# Substitutions in a minibinder against a Marivirga tractuosa helix-turn-helix protein

The target was a helix-turn-helix domain protein from Marivirga tractuosa, possibly represented by a single domain. The site was a largely hydrophobic surface of helices and adjoining loops, with several charged side chains.

Target sequence: MLGQFYLSIVEELLKEYFADVLKEVRLEKGLTQQKLCDLANMERVVLSRIERKISFPSIPTLFRLCVVLGIKPSEIVKKVESRQNKA

Starting binder, with 64 residues and three helices: MIKKILKIILKKEYKDLQNALRKKGKNLTKKEREILKEFSKFSPKERKKNFKDMDDLLEALEED

All structures and outcomes were computed rather than measured, with each effect inferred by comparing predicted interfaces. Each round altered the template, meaning the best design up to that point, and every substitution refers to the binder.

At the start, binder helix 1 ran from target V10, L14 and Q84 toward F56 and I59. Helix 2 lay against target P60, and helix 3 covered target F63, P73 and V77.

## The hydrophobic center and its borders

Round 1 introduced L6M in helix 1, where leucine had rested against target F56 and V77. The modelled interaction got stronger, and the variant became the template. M6 kept target V77 and exchanged F56 for L14 and V80, suggesting that the longer, flexible side chain fitted better between the target helices. Elsewhere, binder I9 picked up target F56, binder D53 reached target F63, and binder I5 lost target L7.

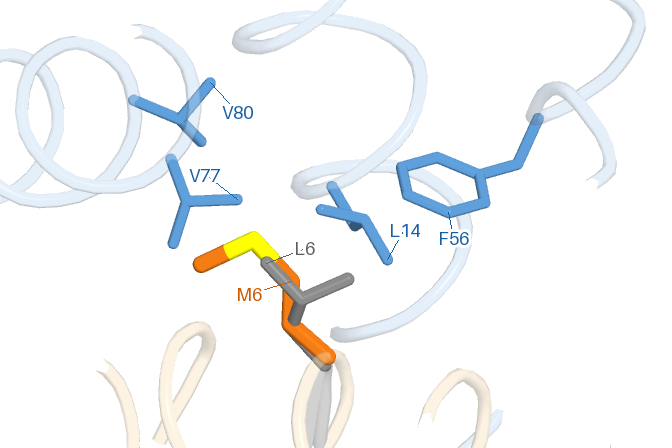
L6M, with the old side chain in gray, the new one in orange, and target L14, F56, V77 and V80 in blue. Throughout, dashed lines are the polar contacts of just the one model drawn; the text follows the consensus of the predictions, so the two can differ.

Round 2 tested K3Y/K41Y. K3 in helix 1 had formed a salt bridge with target E81, while K41 in helix 2 only grazed target R64. The pair scored below the template. Neither tyrosine could be placed reliably. Loss of the salt bridge was a plausible cause, although the two substitutions were not separated.

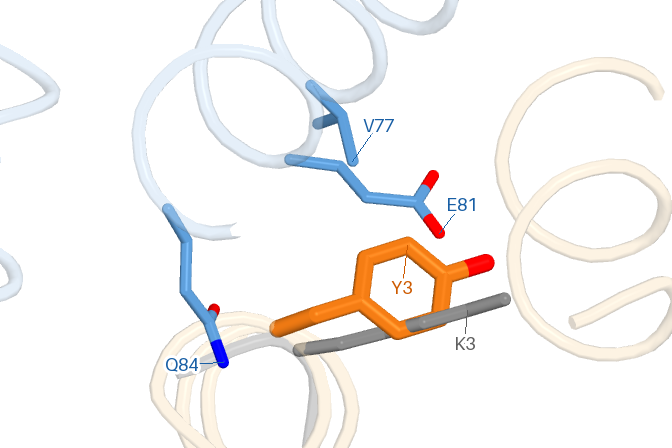
K3Y beside target V77, E81 and Q84.

In round 3, L57P/E63M replaced a helix 3 leucine lying on target P73 and V77, and a loop glutamate with no lasting target contact. The combination was predicted to be severely damaging. No dependable binding arrangement emerged. Proline lacks the backbone amide hydrogen that a helix needs and may have disrupted helix 3, though E63M could also have contributed.

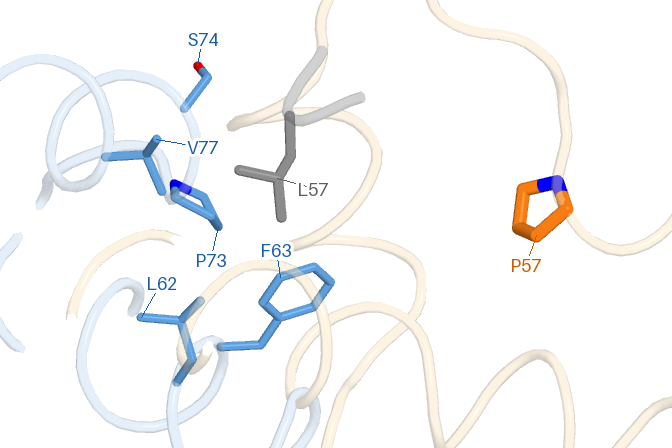
L57P laid onto the template's pose, with target L62, F63, P73, S74 and V77.

Round 4 made F39M/M54L. F39 in helix 2 had brushed target P60, and M54 in helix 3 had touched target I59 and F63. The modelled interaction got weaker. M39 settled against target P60 and L54 retained both partners, while binder D53 lost target F63. These modest shifts did not clearly explain the result.

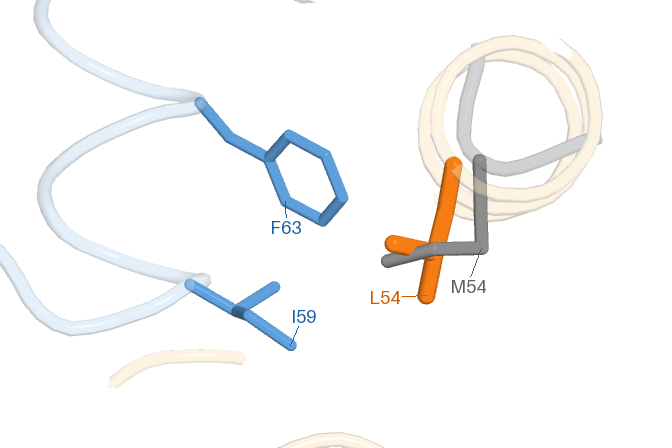
M54L with target I59 and F63.

Round 5 applied L10D alone to a helix 1 residue in contact with target I59. The variant scored far below the template, and its position on the target was uncertain. A short, charged side chain was probably costly here, because it would have to shed water in a hydrophobic setting without a compensating charge.

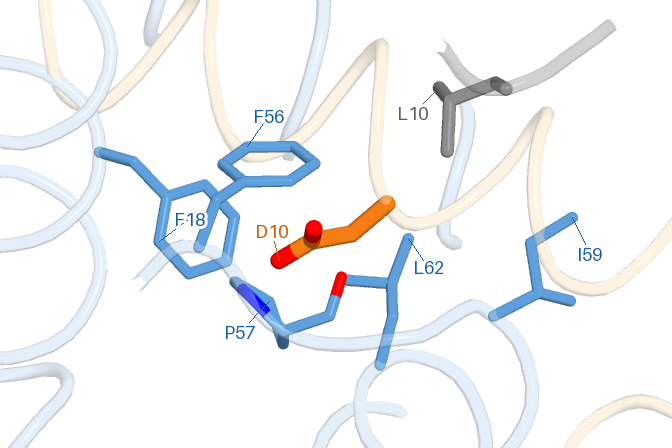
L10D laid onto the template's pose, near target F18, F56, P57, I59 and L62.

Round 6 examined L61K in helix 3, where leucine had covered target V77. This was predicted to be damaging. The lysine's contacts could not be assigned with confidence, but the result suggested that the target valine was better served by a nonpolar neighbor, even this close to the binder's end.

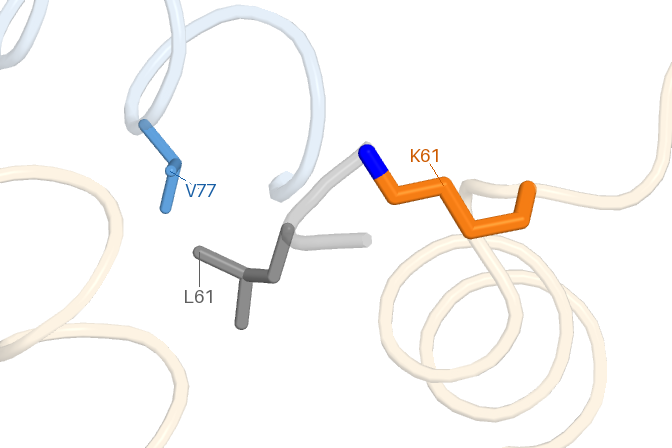
L61K laid onto the template's pose, beside target V77.

Round 7 combined K41E/F42M. K41 had been at the margin of target R64, and F42, in the following loop, had lain against target P60 and R64. The modelled interaction got much weaker, and no reliable complex was obtained. Any attraction between glutamate and the target arginine may have been outweighed by removal of the aromatic ring, but neither substitution was tested alone.

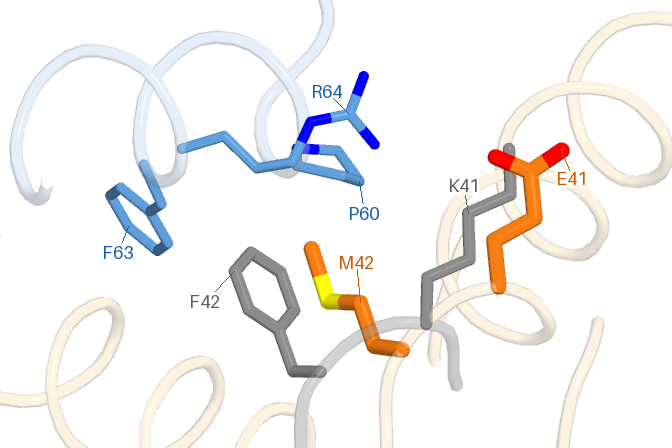
K41E/F42M near target P60, F63 and R64.

## Along helices 1 and 3

Round 8 introduced I5L/L58F. I5 in helix 1 had by then been touching target V10, E11 and L14, whereas L58 in helix 3 had no consistent target partner. The pair was predicted to be advantageous and was carried forward. L5 kept the same neighbors and F58 still lacked a steady contact, but binder M6 and L10 both gained target F56. The benefit may thus have come from indirect repacking, and could not be assigned to either substitution.

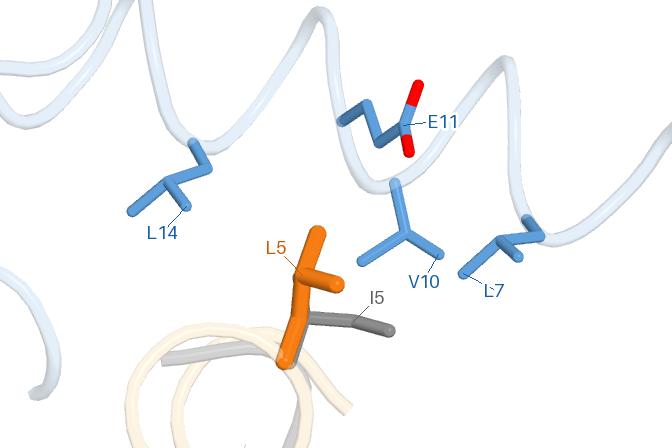
I5L among target L7, V10, E11 and L14.

Round 9 made I2V/A60V. I2 in helix 1 had sat among target L13, L14, Y17 and Q84, and A60 in helix 3 had met target S74. The variant scored above the template and replaced it. V2 retained its partners and added a backbone hydrogen bond to target Q84, while V60 extended to target K78. Binder M1 also reached target Q84, and binder D56 formed a hydrogen bond with target S74. A smaller side chain at one position and a larger one at the other may together have allowed closer seating.

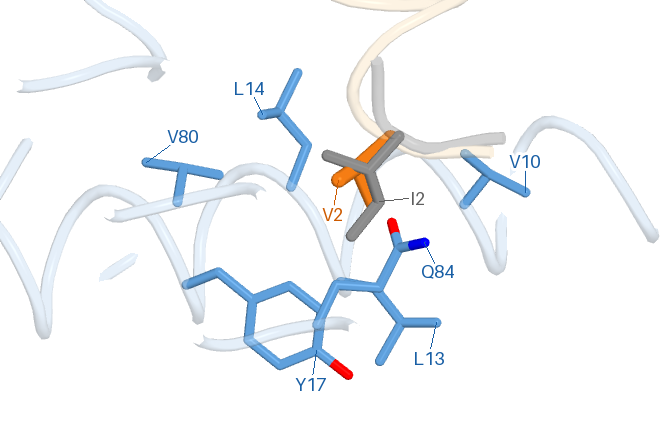
I2V with target V10, L13, L14, Y17, V80 and Q84.

Round 10 tested L10F/Y14W in helix 1. L10 had contacted target F56 and I59, and Y14 had only skimmed that isoleucine. The variant scored far below the template. The binder adopted a different pose, in which F10 touched only target I59 and W14 found no stable partner. The combined bulk of the rings may have been incompatible with the earlier arrangement.

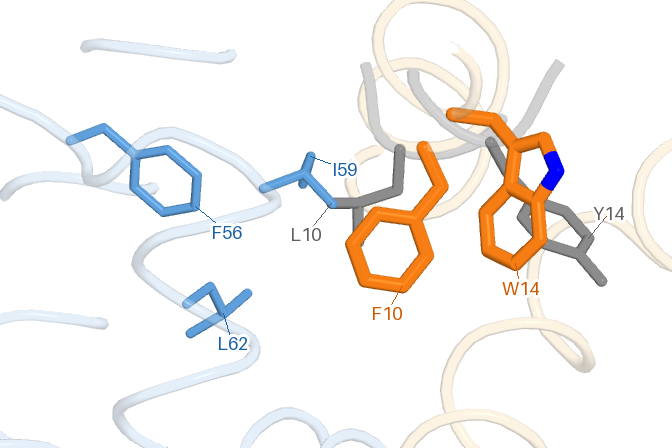
L10F/Y14W near target F56, I59 and L62.

Round 11 used L10F/L57F, replacing the same leucine along with the one lying on target F63, P73 and V77. The modelled interaction got weaker. Both phenylalanines nevertheless kept the old partners, with F10 adding target F18 and F57 adding target L62. Binder V60 gained target V77, binder M6 traded target F56 for F18, and binder M1 lost target Q84. The larger rings may have displaced neighboring side chains, so that wider contact did not amount to a better fit.

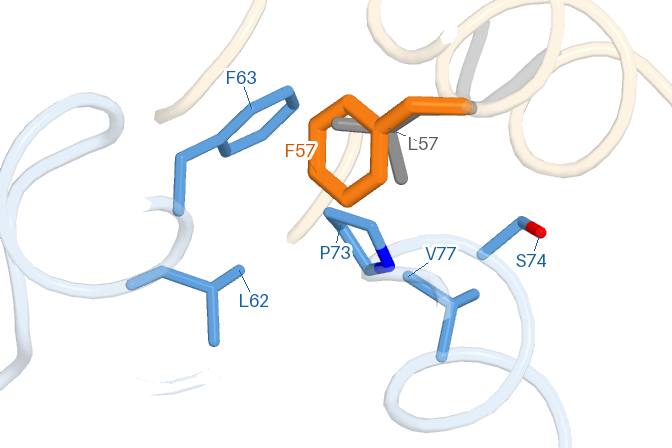
L57F among target L62, F63, P73, S74 and V77.

## Charged edges, the binder's N terminus and the target loops

Round 12 reversed a charge in helix 2 with E38K. The glutamate had touched target P60 and formed a salt bridge with target R64. The substitution was predicted to be damaging. K38 still met the proline, but the bridge was gone. Binder M54 also lost target I59, while binder V60 gained target V77. Replacing an attraction to arginine with a like charge was the simplest explanation.

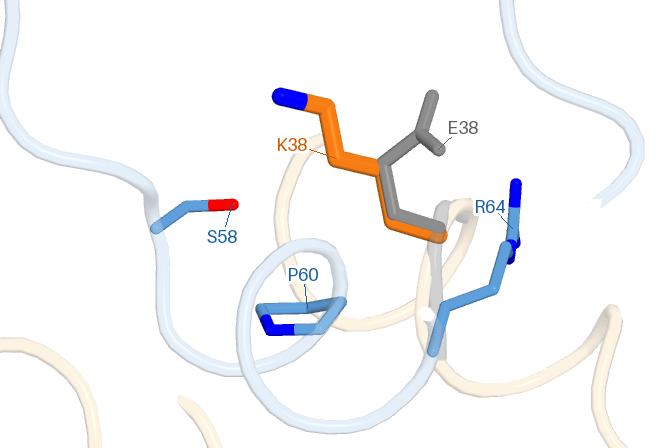
E38K with target S58, P60 and R64.

Round 13 changed the N terminus with M1Y/V2F. M1 had lain on target Y6, V10 and Q84, and V2 had contacted target L13, L14, Y17 and Q84, with its backbone hydrogen bonded to the glutamine. The modelled interaction became much weaker, and the binder could not be positioned reliably. Two aromatic rings may have crowded a region that had accommodated methionine beside either isoleucine or valine.

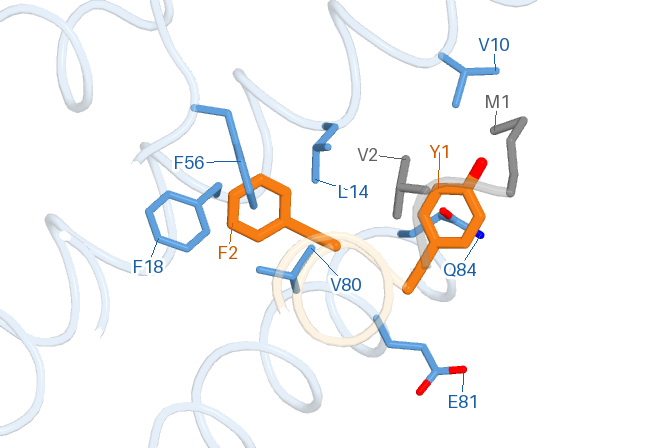
M1Y/V2F laid onto the template's pose, with target residues including V10, L14, V80 and Q84.

Round 14 introduced L10Y/D56E. L10 had rested on target F56 and I59, and D56 in helix 3 had hydrogen bonded to target S74. The modelled interaction got stronger, and both substitutions entered the template. Y10 kept the leucine's partners, added target S58 and L62, and hydrogen bonded to the backbone of target P57. E56 gave up the serine for a salt bridge with target K72. Binder F39 gained target I59 and P60 and binder V60 gained target V77, while binder M1 and F42 lost target Q84 and P60, respectively. The tyrosine hydroxyl, absent from phenylalanine, and the longer reach of glutamate were both plausible contributors, but their shares were unresolved.

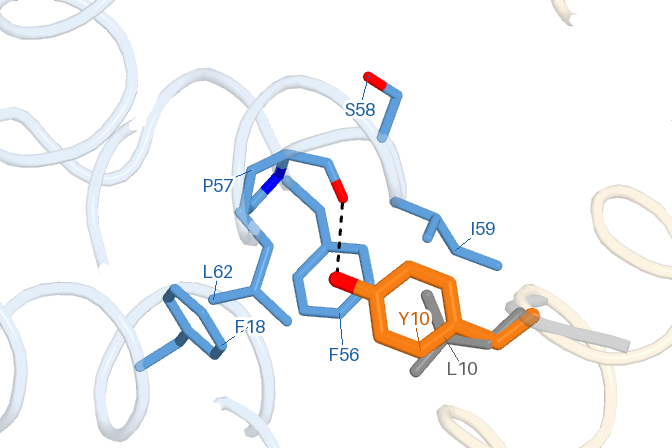
L10Y with target F18, F56, P57, S58, I59 and L62.

## The surface around target P60 and R64

Round 15 tested E13Q/E38P. E13 in helix 1 had touched target S58 and I59 and hydrogen bonded to the I59 backbone, while E38 had met target P60 and paired with R64. The combination was predicted to be highly damaging. Q13 preserved its predecessor's contacts. P38 stayed on target P60 but had a backbone hydrogen bond to R64 in place of the salt bridge. Loss of negative charge, or strain from proline in helix 2, could have been responsible.

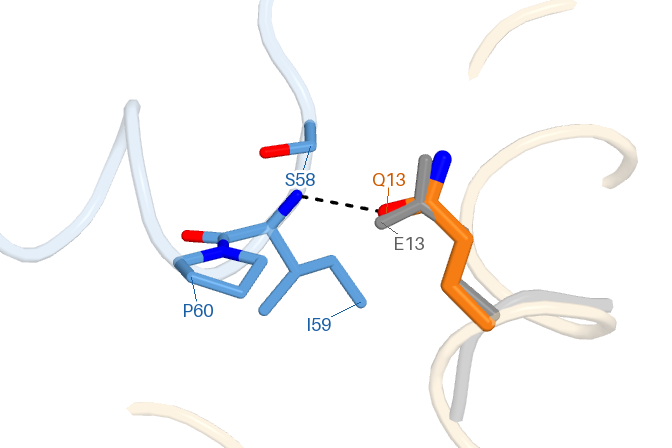
E13Q beside target S58, I59 and P60.

Round 16 made E38P/N50I, altering the same bridging glutamate and a helix 3 asparagine that lay against target F63. This design scored far below the template. P38 retained target P60 and I50 retained target F63, but the salt bridge disappeared. Binder M6, I35 and F42 also lost target V80, P60 and F63, respectively. The proline shared with round 15 was a likely cause, although it was never tested alone.

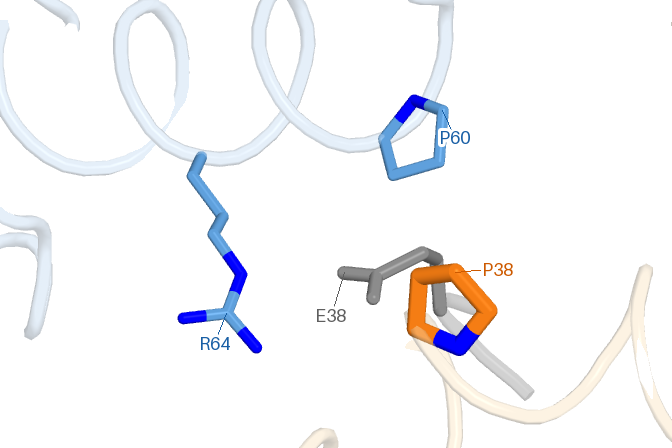
E38P with target P60 and R64.

Round 17 applied E38Q/F39L to helix 2, where E38 had engaged target P60 and R64 and F39 had covered target I59 and P60. The modelled interaction got far weaker, leaving no trustworthy geometry to inspect. Glutamine resembles glutamate in shape but cannot form a salt bridge, so the result was consistent with a need for the charge. Shrinking F39 may also have mattered.

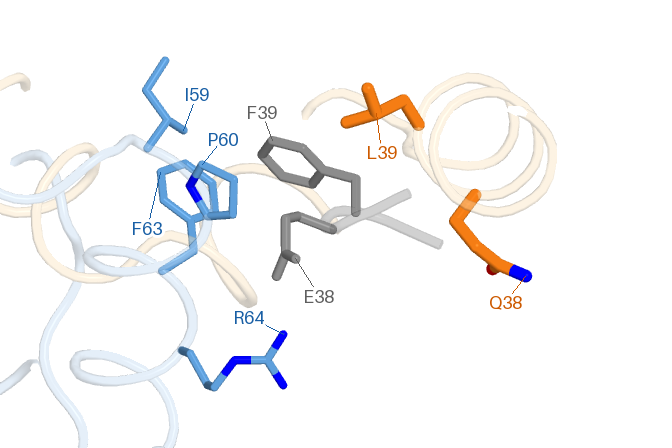
E38Q/F39L laid onto the template's pose, with target I59, P60, F63 and R64.

## The interface as a whole

The best design was the template from round 14, which carried I2V/I5L/L6M/L10Y/D56E/L58F/A60V. It scored far above the starting binder, and its interface was predicted with confidence.

Final sequence: MVKKLMKIIYKKEYKDLQNALRKKGKNLTKKEREILKEFSKFSPKERKKNFKDMDELFEVLEED

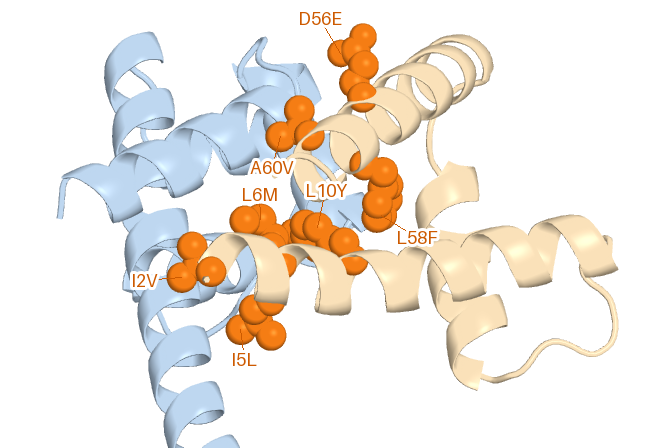
The final complex, with the target in pale blue, the binder in pale orange, and side chains that differ from the start as orange spheres.

The predictions favored a hydrophobic face on binder helix 1, with compact aliphatic residues at positions 2 and 5 and methionine at 6, all meeting target L14. L6M was the only gain shown by a single substitution. At position 10, the preferred design had a tyrosine that combined nonpolar contact with a hydrogen bond to the target loop. Binder F39 and F42 supplied aromatic cover around target P60 and F63, and nonpolar M54, L57, V60 and L61 extended the interface from target I59 to V77.

Around this center, the predictions favored complementary charges, with binder K3, E38 and E56 facing target E81, R64 and K72, respectively. The evidence was most direct for E38. They disfavored aspartate at binder position 10 and lysine at 38 or 61. On the less certain evidence of paired substitutions, they also argued against prolines in the contacting helices, aromatic residues at the N terminus, removal of the rings at 39 and 42, and phenylalanine at 10 combined with added bulk at 14 or 57.